The target is a cyclophilin-like domain-containing protein from Bacillaceae, possibly a single domain of it.

Target sequence: MRSFSGKIMVQEEKGSEVLMLRTIPVAKLFALYNEEEIELSIYQLNPLAGKNLVKSYQGIAEVFFFEGNQMFYTGTKYVNDFWVNDEDIIQELETLVGKDVIILVNNRKIK

Starting binder sequence: MSETPAELRQQLRRLMNRADAFEAAIDEVEEEMEREPTPETKRIYKQLKKRLARVLEKMARVEQALAQ

Predicted structure:
Amino acid sequence: MRSFSGKIMVQEEKGSEVLMLRTIPVAKLFALYNEEEIELSIYQLNPLAGKNLVKSYQGIAEVFFFEGNQMFYTGTKYVNDFWVNDEDIIQELETLVGKDVIILVNNRKIK
Amino acid sequence: MSETPAELRQQLRRLMNRADAFEAAIDEVEEEMEREPTPETKRIYKQLKKRLARVLEKMARVEQALAQ
């Protein structure tokens, strides 16, 4: 099990928005889980109540991160793509921009 | 899923930004393949095209929701 924590941020680069956890593109952090069966749990930190589960996902992760070398043209330098069981994790994290989160990832295996 | 038109329009804008990133990456990889095709570059190209298609499909669904 691995834990990732920090603030969900959007950084604008050359007219594009790139979703970050702290300062790292989300897909870059999770790229190692591509094509793996995982459990993914997203918690929002609440100053009054500690942490609250936002949503959890189970299934095959599809993660793809690409950083291009053509940084002076229009468009984004980063490709951030992250799905679990055909559900869009990028979209979920976009609802949490500005919030502090904890994301737990576990490789799901039948024992 | 969003239910207000304003939320759907923001969702569409963000999906368009994601699609633009894929298209820019595809253009870069196409240029590299013309100069020096490798199995890795071809693999990346196929992944970019597959993932772009899924984002475009989701955009179409959001556009349909906005038309209702």
């Amino acid at each position: 099990m691995r834990s990732f924590s920090g603030k969900i941020m959007v950084q604008e680069e050359k007219g594009s928005e790139v979703l970050m956890l702290r300062t790292i593109p989300v897909a870059k952090l999770f790229a190692l889980y591509n094509e793996e069966e995982i459990e993914l749990s997203i918690y929002q930190l609440n100053p009054l109540a500690g942490k609250n589960l936002v949503k959890s996902y189970q299934g095959i992760a599809e993660v793809f991160f690409f950083e291009g070398n053509q940084m002076f043209y229009t468009g984004t330098k980063y490709v951030n793509d992250f799905w679990v069981n055909d559900e869009d994790i990028i979209q979920e994290l976009e609802t949490l921009v500005g919030k502090d989160v904890i994301i737990l990832v576990n490789n799901r295996k039948i024992k | 899923m969003s239910e207000t038109p304003a939320e759907l329009r923001q969702q569409l804008r963000r999906l368009m930004n994601r699609a633009d990133a894929f298209e820019a990456a595809i253009d870069e990889v196409e240029e590299e393949m013309e100069r020096e095709p490798t199995p890795e570059t071809k693999r990346i190209y196929k992944q970019l095209k597959k993932r772009l298609a899924r984002v475009l499909e989701k955009m179409a669904r959001v556009e349909q929701a906005l038309a209702q």

Every statement about binding rests on an assessment of predicted structures, so both structures and outcomes are computed rather than measured.

## Trial 1: L48N

With L48N in the binder's second helix, computed binding goes down relative to the starting design, which remains the baseline. Leucine lies against the target's F64 and V79, while asparagine reaches only F64. The binder shifts, and its V29 and I44 lose touch with target F66. A polar amide is probably a poor match for this hydrophobic patch.

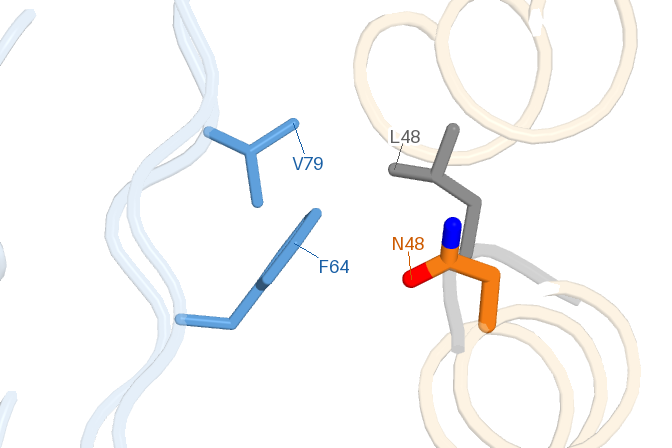
L48N beside target F64 and V79, with the old side chain in gray, the new one in orange and target residues in blue. These views use one predicted model apiece and draw its polar contacts as dashes; the text goes by what most predictions agree on, which may be fewer bonds.

## Trial 2: Q11H and A25Y

Q11H and A25Y, both in the first helix, are strongly disfavored by the calculation. Histidine keeps the glutamine's contact with target Q91. Tyrosine touches target F66, as alanine does, and adds V79, but binder V29 loses F66. The large ring may crowd a spot that suits a small residue, though the two mutations are not tested separately.

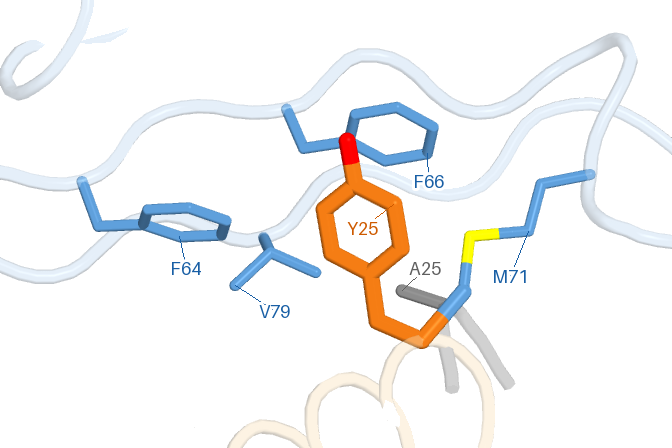
A25Y with target F64, F66, M71 and V79.

## Trial 3: N17Q and R51W

A binder carrying N17Q and R51W is less likely to bind, by the model. Position 17, in the first helix, goes from grazing target E17 to having no consistent partner. In the second helix, tryptophan keeps the arginine's contacts with target E62, F64 and D81 and adds N34 and V63, but cannot form its salt bridge to D81. The binder shifts, and its K58 loses a salt bridge to target D88. The added surface may not make up for the lost charge pairing.

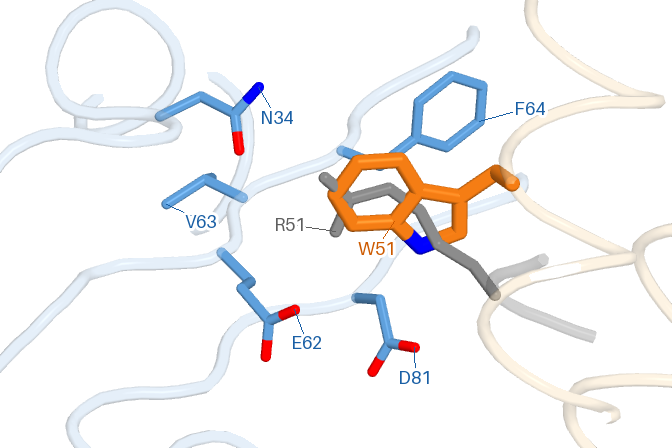
R51W among target N34, E62, V63, F64 and D81.

## Trial 4: L48F and R51K

Computed binding falls when L48F is combined with R51K. Phenylalanine stays against target F64 and trades V79 for F66, which binder V29 and I44 no longer touch. Lysine preserves the salt bridge to target D81 but loses the contact with E62. The ring may be displacing its neighbors, although either mutation could be responsible.

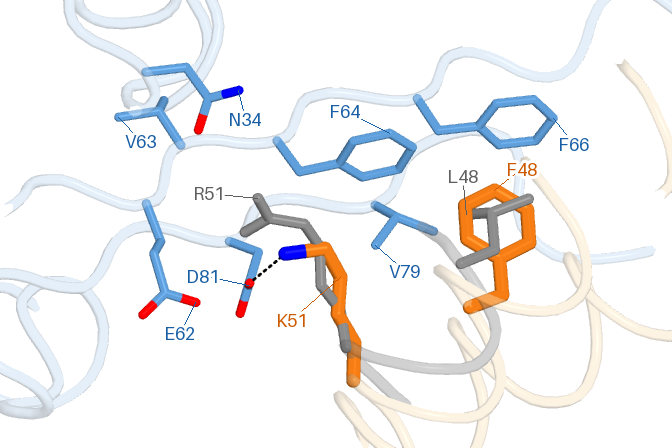
L48F and R51K with target N34, E62, V63, F64, F66, V79 and D81.

## Trial 5: Q47L and R54V

The calculation strongly disfavors Q47L with R54V, both in the second helix. Leucine touches target F64 just as glutamine does. Valine retains contact with target W83 but gives up the arginine's salt bridges to E62, D81 and D86. Binder R51 picks up a bridge to E62 while leaving F64. Removing a positive charge from this acidic cluster is the likelier cause of the drop.

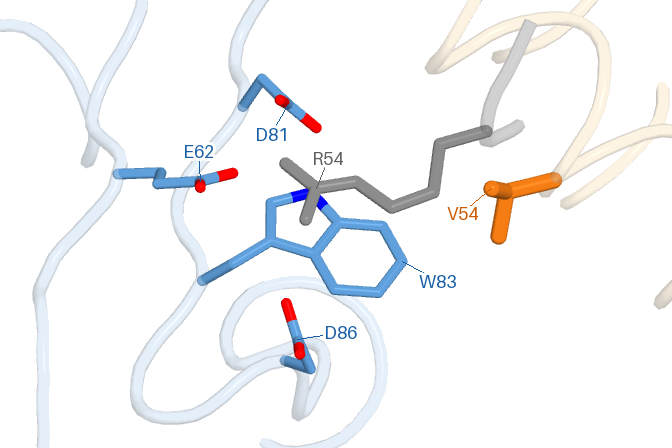
R54V with target E62, D81, W83 and D86.

## Trial 6: Q11R and R51M

Q11R together with R51M lowers computed binding. The new arginine leaves target Q91 and only brushes D86. Methionine keeps the contact with target F64 but loses E62 and the salt bridge to D81, and the binder shifts. As in trial 3, the result suggests that position 51 benefits from a positive charge, though again a second mutation is present.

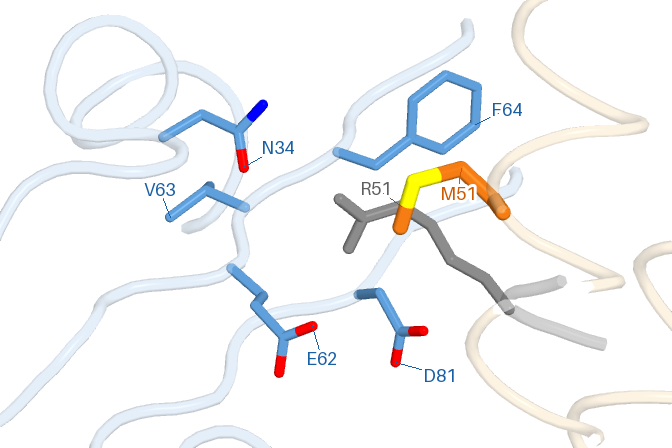
R51M near target N34, E62, V63, F64 and D81.

## Trial 7: Q47Y and R51K

With Q47Y and R51K, computed binding goes up sharply, and this design becomes the baseline. Tyrosine keeps the glutamine's contact with target F64 and adds a hydrogen bond to D81. Lysine leaves F64 and D81, forming a salt bridge with target E62 and lying against W83. The binder shifts, and its I44 moves from target F66 to F64.

Tyrosine plausibly suits this boundary between aromatic and acidic surface because it offers both a ring and a hydroxyl. R51K also appears in the disfavored pair of trial 4, so its effect may depend on its neighbors, and neither mutation can take the credit alone.

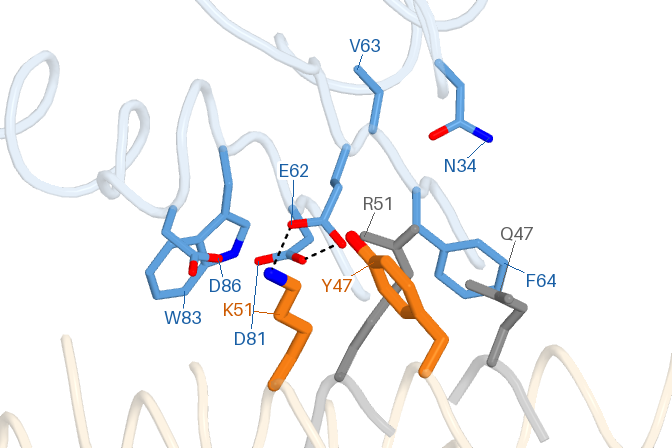
Q47Y and R51K with target N34, E62, V63, F64, D81, W83 and D86.

## Trial 8: F22Y

F22Y, in the first helix, is favored by the calculation and joins Q47Y and R51K in the baseline. The ring still rests against target V79 and D81, and the added hydroxyl forms a hydrogen bond to D81. Elsewhere, binder E28 gains a hydrogen bond to target N69 and binder K51 a salt bridge to target D86, while binder R14 loses its bond to the backbone of target E94. The gain probably comes from giving the carboxylate a donor without sacrificing packing.

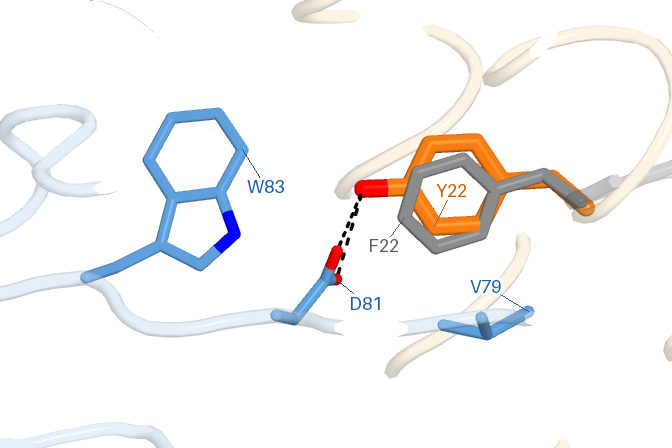
F22Y beside target V79, D81 and W83.

## Trial 9: L48I

L48I leaves computed binding essentially unchanged, so the baseline keeps leucine. Both side chains touch target F64. The site appears to accept either shape of a medium-sized aliphatic residue.

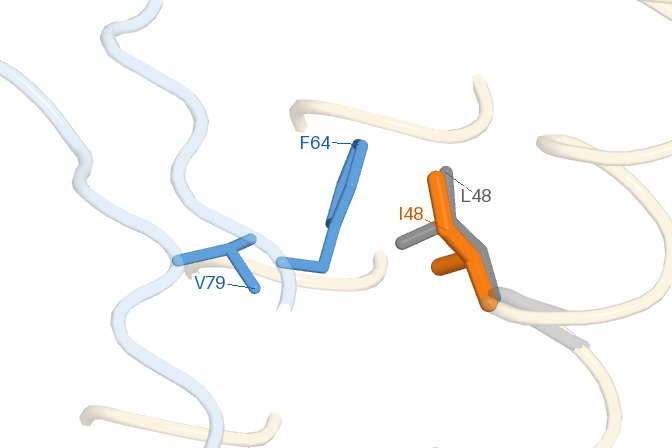
L48I with target F64 and V79.

## Trial 10: R14P and L48I

R14P with L48I makes the binder much less likely to bind, by the model. In the baseline, R14 touches target E94 and L48 touches target F64. The mutant cannot be placed reliably on the target, so its contacts are unknown. Since L48I alone is neutral, proline is the probable cause: it lacks a backbone NH and would tend to disrupt the first helix.

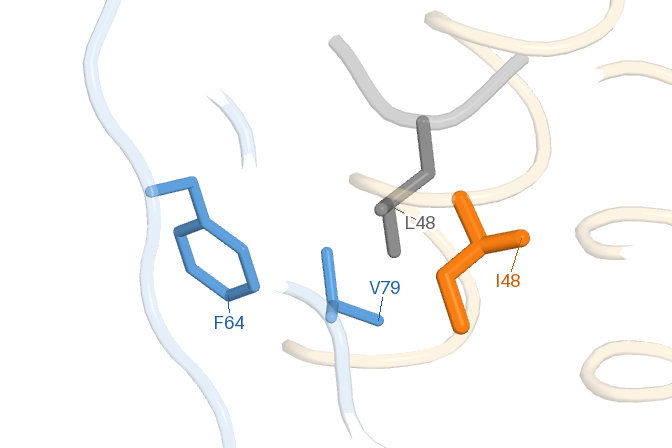
L48I, one of this trial's two mutations, with target F64 and V79.

## Trial 11: Y47E and L48A

Computed binding goes down with Y47E and L48A. Both new residues still touch target F64, but position 47 loses E62 and its hydrogen bond to D81. The glutamate instead bonds to target N34 and sits close to the like-charged E35. The binder shifts, and its R18 leaves target I90. Charge repulsion and the smaller hydrophobic side chain at 48 could both contribute.

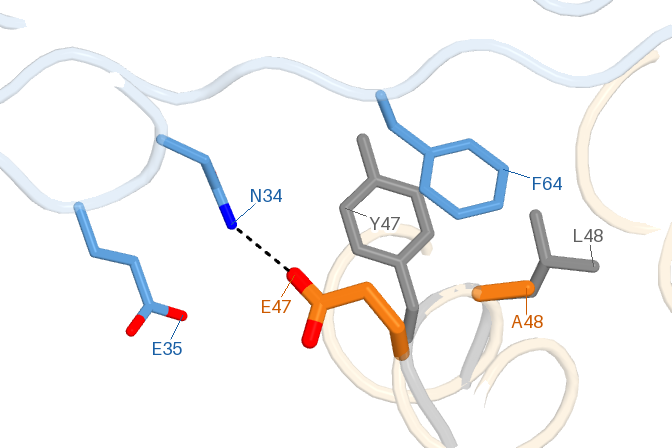
Y47E and L48A with target N34, E35 and F64, showing the old binder laid onto the new pose.

## Trial 12: Y22L

Y22L is heavily disfavored by the calculation. Leucine keeps target V79 but loses both the packing and the hydrogen bond with D81. Binder Y47 also loses packing against target E62 and D81, even as binder K51 and R54 gain contacts there. Taken with trial 8, this suggests that position 22 needs more than hydrophobicity, with the ring's reach and the hydroxyl both helping.

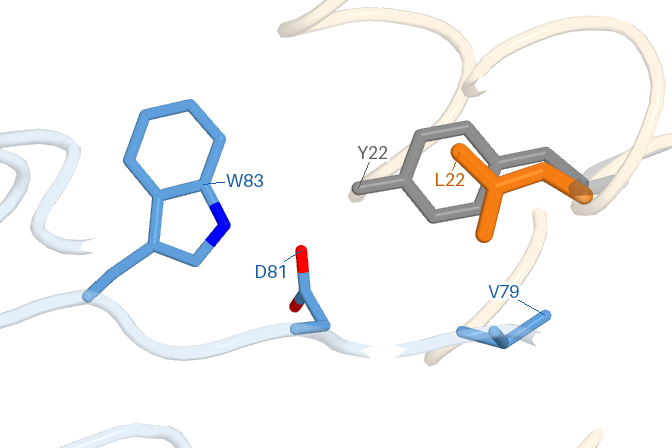
Y22L beside target V79, D81 and W83.

## Trial 13: K58N

The model rates the binder less likely to bind with K58N, in the second helix. Lysine extends along target W83 and D88 and forms a hydrogen bond to Q91. Asparagine keeps only that bond. It is presumably too short to cover the same surface, and it offers no positive charge near D88.

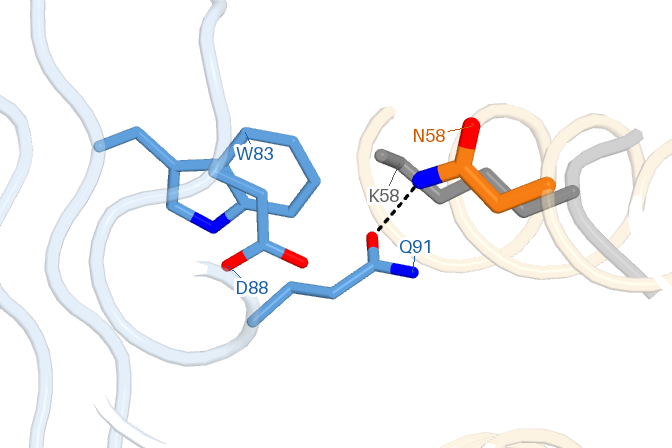
K58N with target W83, D88 and Q91.

## Trial 14: E28W

E28W, in the first helix, makes little difference to computed binding and is not carried forward. Glutamate touches target F66, G68 and N69, with hydrogen bonds to N69 that include its backbone. Tryptophan touches only F66, and binder R43 loses its salt bridge to target E35. Either these polar contacts contribute little or the larger ring compensates for them.

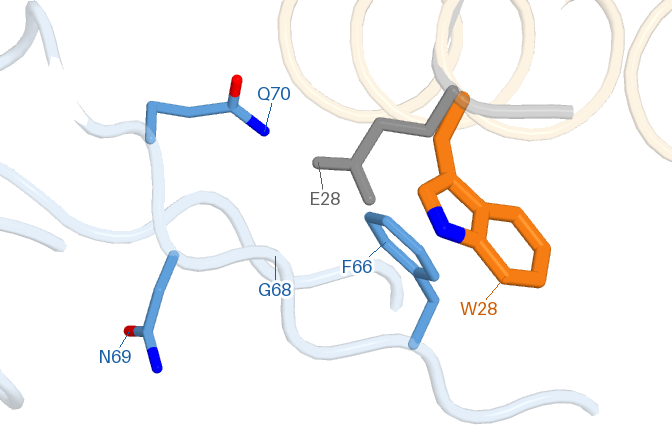
E28W near target F66, G68, N69 and Q70.

## Trial 15: Y47R

Computed binding drops steeply with Y47R. Arginine touches target F64 but loses the tyrosine's contacts with E62 and D81, including the hydrogen bond, and the binder adopts a different pose. This single mutation suggests that Y47 helps set the binder's position, and that a positive charge cannot replace it despite the acidic surroundings.

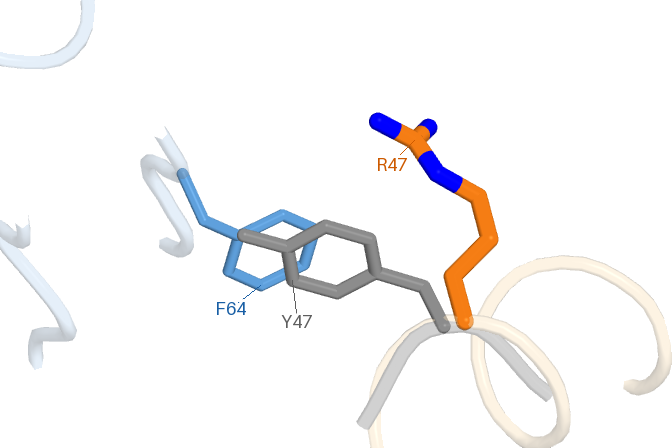
Y47R with target F64, showing the old binder laid onto the new pose.

## Trial 16: E28M and Y47K

The pair E28M and Y47K is strongly disfavored by the calculation. Methionine keeps none of the glutamate's contacts with target F66, G68 and N69. Lysine touches target F64 and forms salt bridges with E35 and E62, but loses D81. Binder I44 also leaves target F64, and binder K58 leaves target W83. Trials 14 and 15 point to the missing tyrosine as the main cost, although neither of these mutations is tested alone.

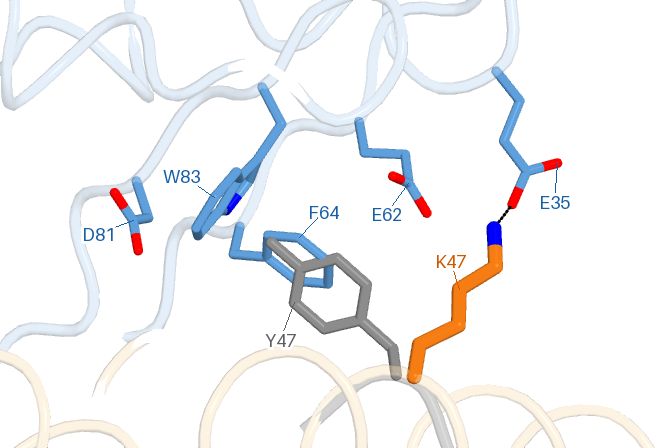
Y47K among target E35, E62, F64, D81 and W83.

## Trial 17: E28Y

With E28Y, computed binding stays about level, and the baseline keeps glutamate. Tyrosine touches target F66 but gives up G68 and the hydrogen bonds to N69, while binder A21 gains contact with target V79. As with tryptophan, an aromatic ring against F66 seems to be an even trade for the loop contacts.

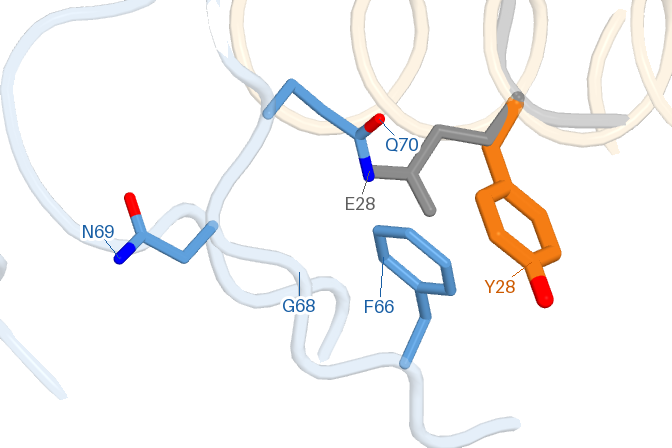
E28Y near target F66, G68, N69 and Q70.

## Trial 18: K58H

K58H leaves the binder far less likely to bind, by the model. Histidine touches target Q91 and keeps the hydrogen bond to it, but loses W83 and D88. Like asparagine, it is shorter than lysine and mostly uncharged, which may explain the direction of the change. The contacts do not explain why the drop is larger here.

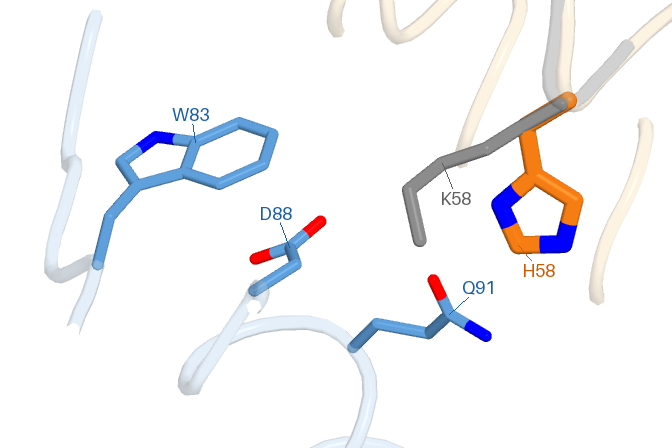
K58H with target W83, D88 and Q91.

## Trial 19: Q11D

Q11D brings computed binding down. In the current pose, neither glutamine nor aspartate holds a consistent contact with the target, so the contacts offer no explanation. Aspartate's weaker helix preference, or its negative charge near an acidic surface, could play a part.

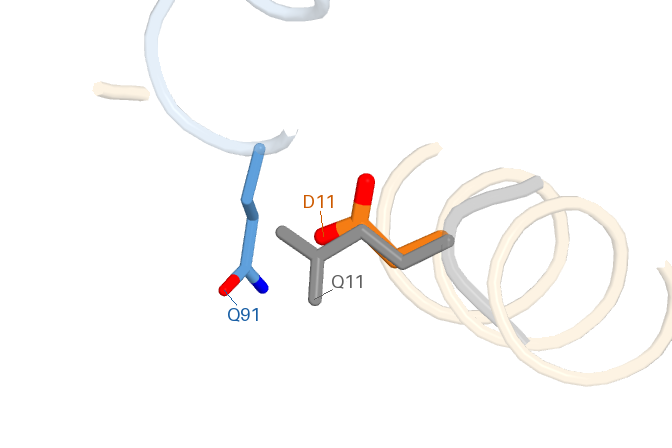
Q11D near target Q91.

## What the target wants

The best design is the baseline from trial 8, carrying F22Y, Q47Y and R51K. The calculation favors it strongly over the starting design, and its interface is predicted with confidence.

Final binder sequence: MSETPAELRQQLRRLMNRADAYEAAIDEVEEEMEREPTPETKRIYKYLKKKLARVLEKMARVEQALAQ

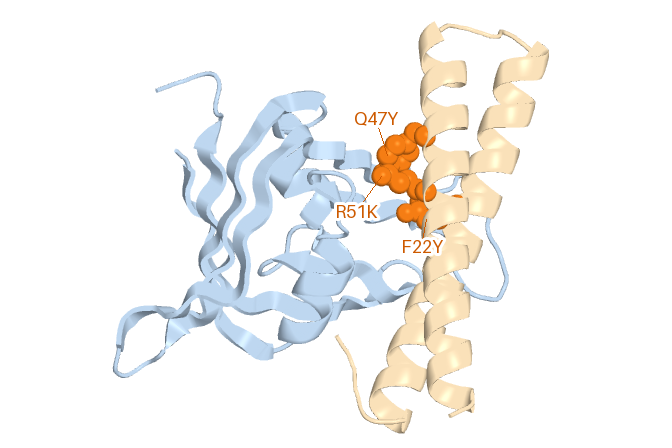
The final complex, with the target in pale blue, the binder in pale orange and the side chains that differ from the start as orange spheres.

The predictions favor tyrosine at binder positions 22 and 47. Their rings lie against target V79 and F64, respectively, and both form hydrogen bonds to target D81. Leucine at 22 and arginine at 47 each carry a large predicted cost, and designs with lysine or glutamate at 47 are also disfavored.

Around these tyrosines, the model prefers long, positively charged side chains facing the target's acids. Binder R18 pairs with target D81 and D88, binder K51 with target E62 and D86, and binder R54 with target D86. Binder K51, R54 and K58 also lie along target W83. The evidence for keeping lysine at 58 comes from single mutations, that for 51 and 54 comes from paired ones, and R18 is never varied.

At binder position 48, leucine or isoleucine suits target F64, whereas asparagine is disfavored. Alanine is the safer choice at 25, against target F66, and position 28 accepts glutamate, tryptophan or tyrosine about equally. The predictions argue against proline within the first helix, aspartate at 11, and mutations that give up a tyrosine or a positive charge at the center of the interface, even when new contacts appear in exchange.